Interviewer: The target is the energy transducer TonB from Prosthecochloris: MEHQKYYPRMAKRLSHEGVVHLKLVIAANGSIAELKLLMSSGYSSLDNAALEAVKKAAPFPDPQGYDRKDIALTIPLSYSLY

The starting antibody Fv, numbered sequentially along its heavy (H:) and light (L:) chains, is: VH: EVQLQESGPSLVKPSQTLSLTCSVTGDGFNSGNWSWIRKFPGNKLEYMGYIGSKGEKGYHPSLKSRISITRDTSKNQHYLQLSSVTTEDTATYYCANMSKDYWGEGTLVTVSA VL: DIVLTQSPATLSVTPGDSVSLSCRASQSVRKLLHWYQQKSHESPRLLIKYASRLESGIPSRFSGSGSGTDFTLSINSVETEDFGMYFCQQTFTAILTFGGGTKLEIK

Designer: All structures and outcomes here come from computational prediction, not measurement.

Interviewer: What does L:Arg53Asn/L:Thr93Glu/L:Ala94Thr do to the interaction?

Designer: It is predicted to loosen it, leaving no reliable pose. In the parent, L:Arg53 pairs with target Glu17, L:Thr93's backbone hydrogen-bonds to target His21, and L:Ala94 rests against target His21 and Met39. Neutral asparagine cannot keep the salt bridge, which may contribute.

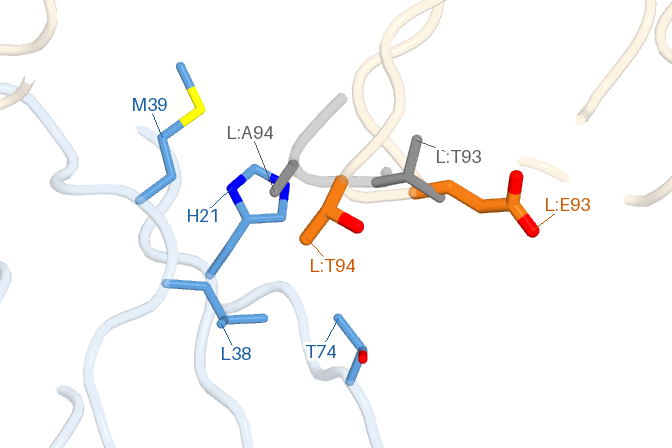
L:Ala94Thr/L:Thr93Glu overlaid on the parent's pose near target His21 and Met39, with old side chains gray, new ones orange and target residues blue. Here and below, any dashes link polar atoms that lie close in one sampled model; the text goes by what most predictions agree on, which may be fewer bonds.

Interviewer: Which way does L:Arg30Asn/L:Ala94Pro shift affinity?

Designer: Neither way; predicted affinity is about unchanged. L:Asn30 gives up arginine's bonds to target Glu2 and the Pro76 backbone, while L:Pro94 extends alanine's packing to target Leu38 and Thr74. Loss and gain may cancel.

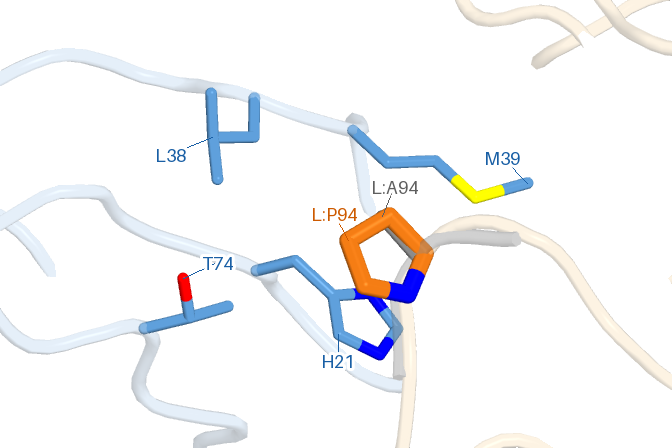
L:Ala94Pro beside target His21, Leu38, Met39 and Thr74.

Interviewer: Is H:Lys100Trp/L:Arg53Lys/L:Ala94Pro a stronger or weaker binder than the parent?

Designer: A stronger one in the predictions, and it becomes the parent. L:Lys53 keeps arginine's bonds to target Glu17 and the Leu81 backbone, adding packing against Glu17 and Tyr82. L:Pro94 sits on target His21 and Thr74. H:Trp100 loses lysine's contact with target Tyr43 and finds no lasting partner. No single change can take the credit.

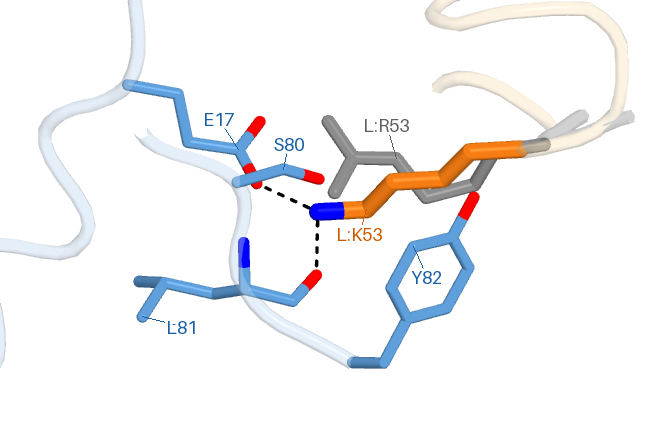
L:Arg53Lys beside target Glu17, Leu81 and Tyr82.

Interviewer: How does H:Ser99Leu/L:Arg30Ile affect the interaction?

Designer: It loosens it greatly in the model, and the pose becomes uncertain. In the parent, H:Ser99 in CDR-H3 lies against target Tyr43, while L:Arg30 only grazes target Pro76. A greasy leucine may fit poorly beside the target loop's polar backbone.

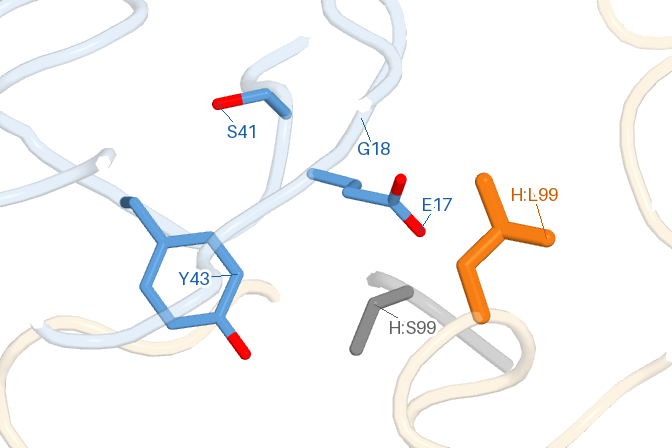
H:Ser99Leu overlaid on the parent's pose near target Ser41 and Tyr43.

Interviewer: Where does affinity go with L:Phe92Gly/L:Pro94Asp?

Designer: Sharply downward, by prediction, with no dependable pose. These CDR-L3 residues cover target strands, L:Phe92 at Pro76 and L:Pro94 at His21 and Thr74. Glycine removes the aromatic ring, and aspartate probably puts charge where nonpolar packing suits better.

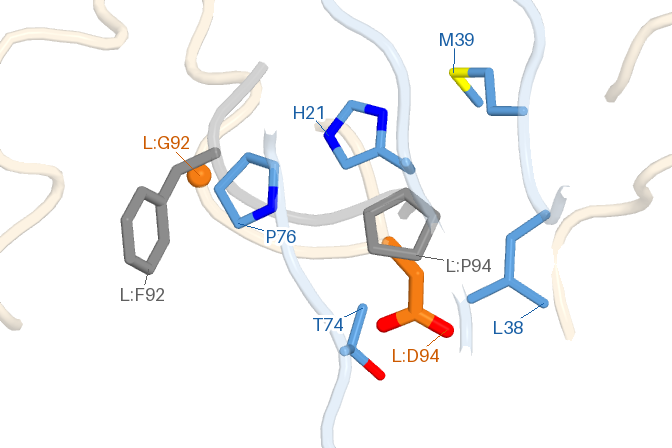
L:Pro94Asp/L:Phe92Gly overlaid on the parent's pose near target His21, Thr74 and Pro76.

Interviewer: Is L:Tyr50Gly/L:Phe92Lys/L:Pro94His stronger or weaker?

Designer: It is predicted to be far weaker, and cannot be placed with confidence. Glycine removes the CDR-L2 tyrosine that hydrogen-bonds to the backbone of target Gly18 and Tyr79 and leans on Ser80. The CDR-L3 packing residues also turn polar, so any of these changes could be responsible.

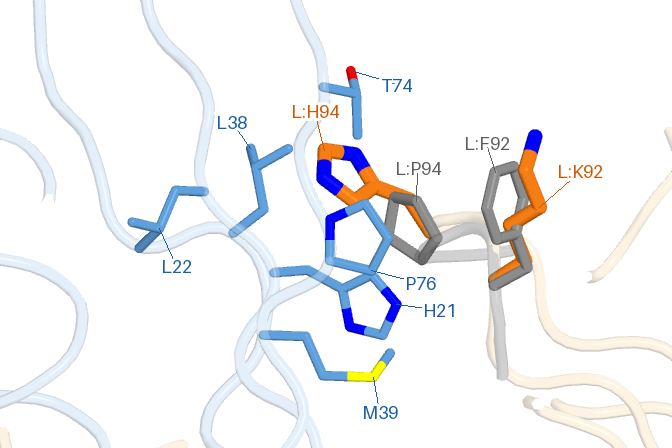
L:Pro94His/L:Phe92Lys overlaid on the parent's pose near target His21, Thr74 and Pro76.

Interviewer: What does H:Tyr50Phe/L:Thr91Ile do to the interaction?

Designer: Nothing notable; the modelled interaction holds, and the parent stays. Without its hydroxyl, H:Phe50 loses hydrogen bonds to the backbone of target Leu38 and Ser40, but packs along Leu37 through Ser40, perhaps compensating. L:Ile91 keeps the bond to target His21, which comes from the binder's backbone.

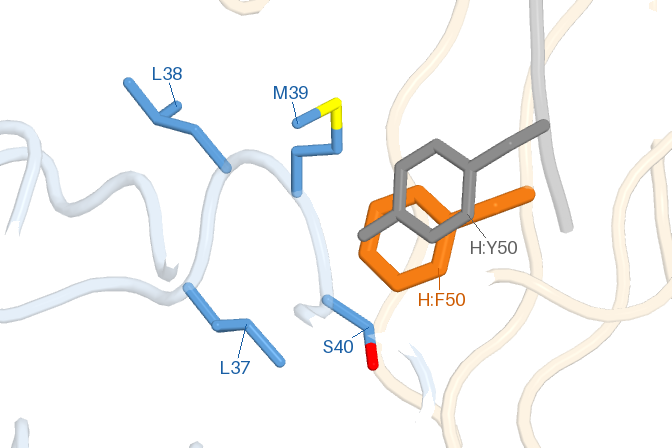
H:Tyr50Phe beside target Leu37 through Ser40.

Interviewer: In which direction does H:Ser31Gly/L:Thr91Pro move affinity?

Designer: Downward; predicted affinity drops and the pose is unresolved. H:Ser31 only brushes target Gly42 in the parent, so I suspect proline, which may distort the backbone that L:Thr91 presents to target His21.

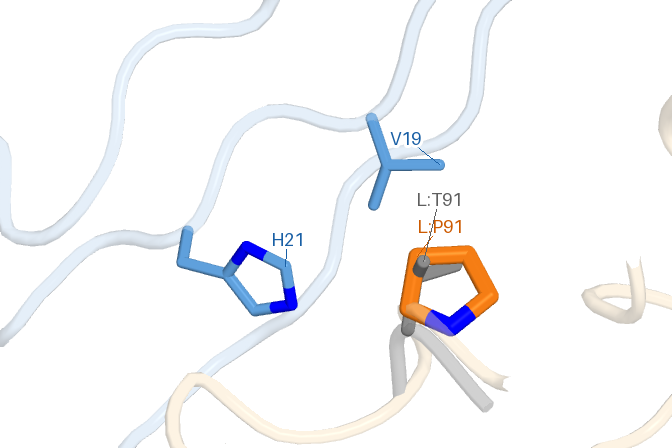
L:Thr91Pro near target Val19 and His21.

Interviewer: Is H:Asp101Asn/L:Phe92Tyr the stronger binder, or is the parent?

Designer: The variant is predicted to be stronger and is carried forward. L:Tyr92 keeps phenylalanine's backbone bond to target His21 and packing on Pro76. H:101 has no lasting target contact before or after, so the changed residues' contacts don't explain the gain. Elsewhere, H:Asn33 and H:Trp100 gain backbone partners at target Ser40 and Gly42, though other contacts fade.

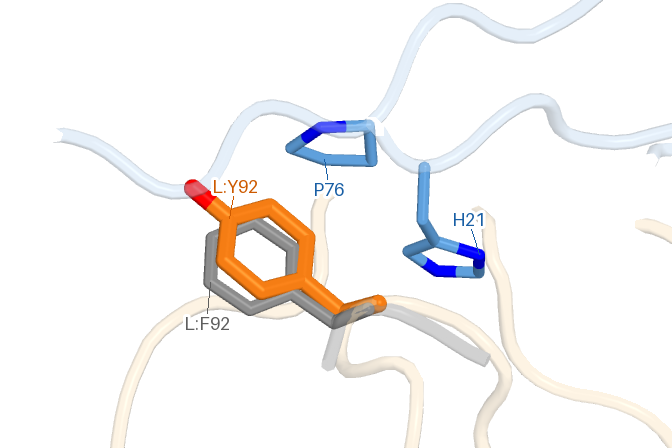
L:Phe92Tyr beside target His21 and Pro76.

Interviewer: What happens to the interaction with L:Leu32Asn/L:Tyr92Leu?

Designer: The model loosens it severely and settles on no pose. In the parent, L:Leu32 in CDR-L1 covers target Val19 and Pro76, with L:Tyr92 also against Pro76. A polar amide and a smaller, nonaromatic side chain probably cover this hydrophobic patch poorly.

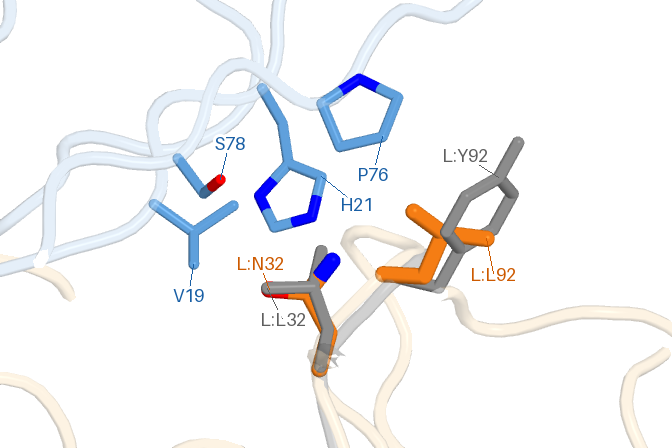
L:Leu32Asn/L:Tyr92Leu overlaid on the parent's pose near target Val19, His21 and Pro76.

Interviewer: Which way does H:Tyr50Thr/H:Ser99Gly/L:Tyr92Leu take affinity?

Designer: Down, according to the prediction. H:Thr50 still touches target Met39 but loses the bond to Leu38's backbone, and H:Gly99 loses serine's bond to the target Ser41 backbone. L:Leu92 keeps tyrosine's contacts, which suggests that L:Leu32Asn contributed to the previous variant's lost pose.

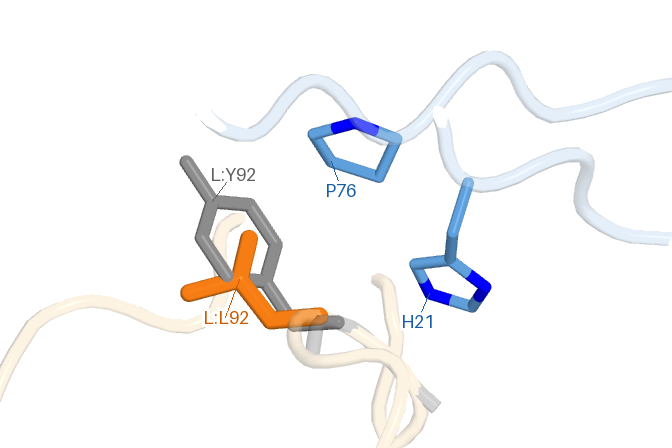
L:Tyr92Leu beside target His21 and Pro76.

Interviewer: Does H:Ser31Asn/L:Tyr50Thr make a stronger or weaker binder?

Designer: A much weaker one in the model, with a shifted pose. L:Tyr50 packs against target Glu17 and Ser80 and hydrogen-bonds to Gly18 and Tyr82, whereas threonine scarcely reaches Ser80. H:31 skims target Gly42 either way, so the shortened L:50 side chain is the likelier cause.

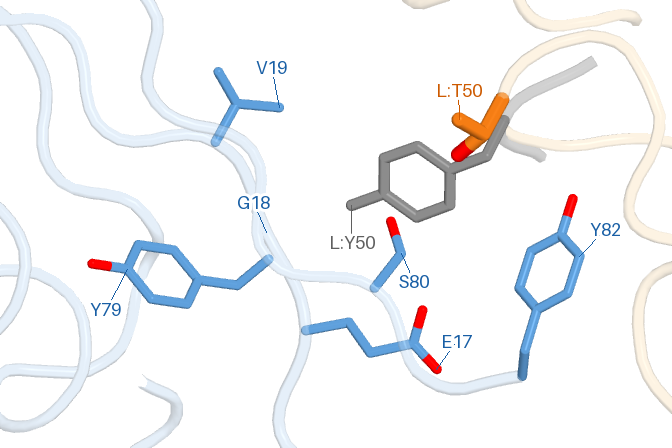
L:Tyr50Thr near target Glu17, Gly18, Ser80 and Tyr82.

Interviewer: What does H:Ser99Asn/L:Thr91Val do to the interaction?

Designer: It is predicted to tighten it, giving a new parent. Where serine bonded to the target Ser41 backbone, H:Asn99 also reaches Ser40's and packs against Gly42. An amide can both donate and accept hydrogen bonds, plausibly suiting this loop better than leucine or glycine. L:Val91 retains the bond to target His21 and may share the credit.

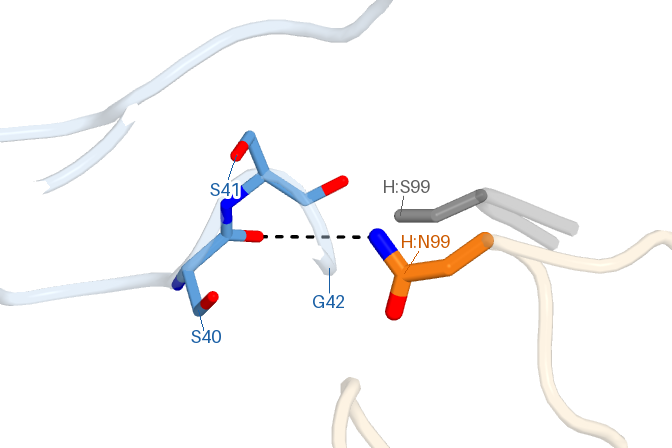
H:Ser99Asn beside target Ser40, Ser41 and Gly42.

Interviewer: How does affinity respond to L:Tyr50Arg/L:Ser52Gly?

Designer: Predicted affinity holds roughly level, so neither change is kept. L:Arg50 trades tyrosine's packing on target Val19 for a salt bridge to Glu17 and a hydrogen bond to Ser80. L:Gly52 loses only a faint touch on target Tyr82. Arginine seems to have the reach that glycine and threonine lack.

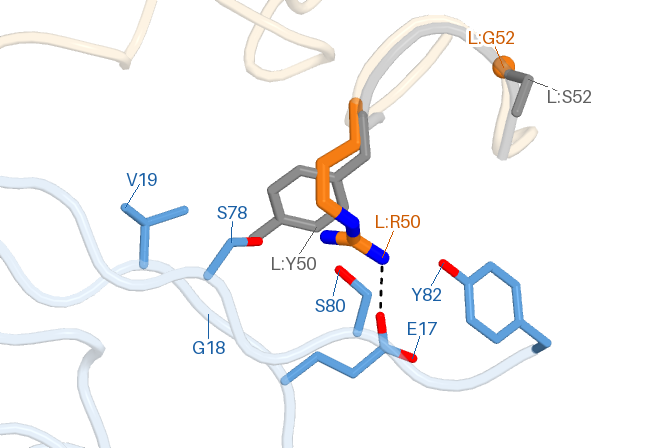
L:Tyr50Arg/L:Ser52Gly near target Glu17, Val19, Ser80 and Tyr82.

Interviewer: Is H:Met98Leu/L:Leu96Ser stronger or weaker than the parent?

Designer: Stronger, by prediction, and both changes are kept. Neither position holds a target contact before or after, so contacts don't explain this. An indirect effect on CDR-H3 and CDR-L3 shape is possible.

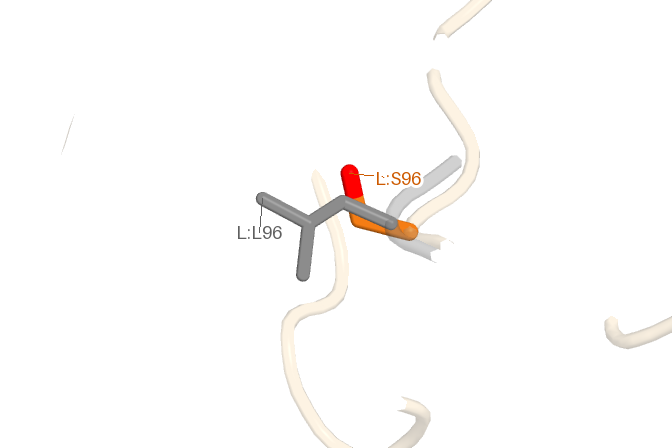
L:Leu96Ser, with no target residue close enough to draw.

Interviewer: What does H:Glu56Tyr/L:Tyr92Ile do to the interaction?

Designer: It is predicted to loosen it. H:Tyr56 in CDR-H2 packs against target Leu37, which glutamate only grazed. L:Ile92 keeps tyrosine's contacts, but L:Leu32 loses its hold on target Pro76, hinting that an aromatic ring at L:92 supports this patch.

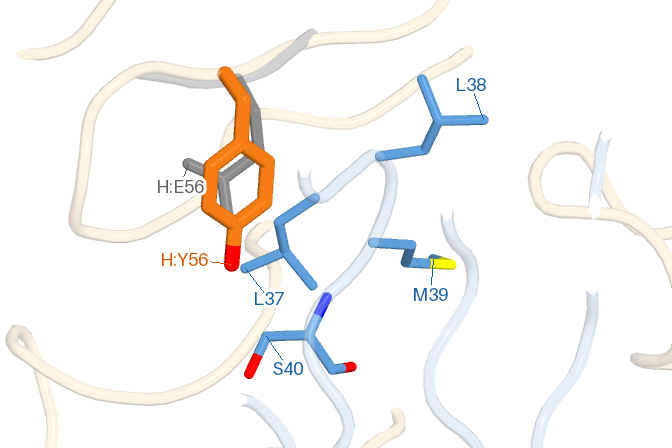
H:Glu56Tyr near target Leu37 through Ser40.

Interviewer: Which design is best overall?

Designer: The one combining H:Met98Leu/H:Ser99Asn/H:Lys100Trp/H:Asp101Asn with L:Arg53Lys/L:Thr91Val/L:Phe92Tyr/L:Ala94Pro/L:Leu96Ser. It has a confident modelled interface and is predicted to bind far better than the start: VH: EVQLQESGPSLVKPSQTLSLTCSVTGDGFNSGNWSWIRKFPGNKLEYMGYIGSKGEKGYHPSLKSRISITRDTSKNQHYLQLSSVTTEDTATYYCANLNWNYWGEGTLVTVSA VL: DIVLTQSPATLSVTPGDSVSLSCRASQSVRKLLHWYQQKSHESPRLLIKYASKLESGIPSRFSGSGSGTDFTLSINSVETEDFGMYFCQQVYTPISTFGGGTKLEIK

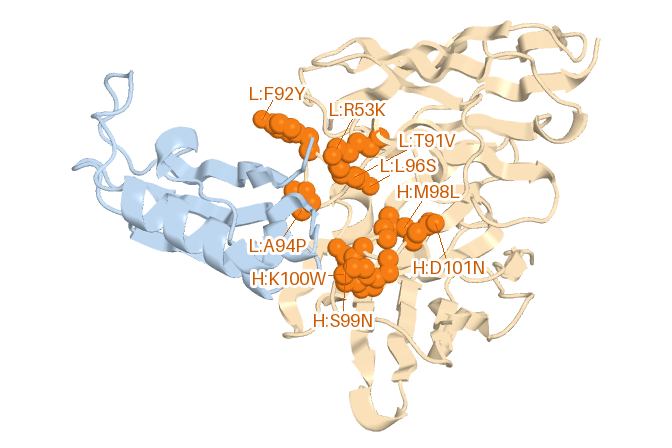
The final complex, with the target pale blue, the binder pale orange and changed side chains as orange spheres.

Interviewer: What does this target want from a binder?

Designer: The predictions favor nonpolar cover on its strands: L:Leu32 over target Val19 and Pro76, an aromatic L:92 on Pro76, and L:Pro94 against His21, Leu38, Met39 and Thr74. The L:91 and L:92 backbones bond to target His21, and L:91 accepts threonine, valine or isoleucine.

Near target Glu17, they favor a positive charge at L:53 and a long side chain, tyrosine or arginine, at L:50. Target Leu38 and Met39 suit an aromatic H:50. The target's Ser40 to Gly42 backbone suits small polar partners, H:Ser31, H:Asn33 and H:Asn99, with H:Trp100 packing against Gly42 and Tyr43.

They disfavor variants with a short L:50, a polar L:32, proline at L:91, a nonaromatic L:92, aspartate or histidine at L:94, or leucine or glycine at H:99. Every change came with others, so these preferences remain inferences.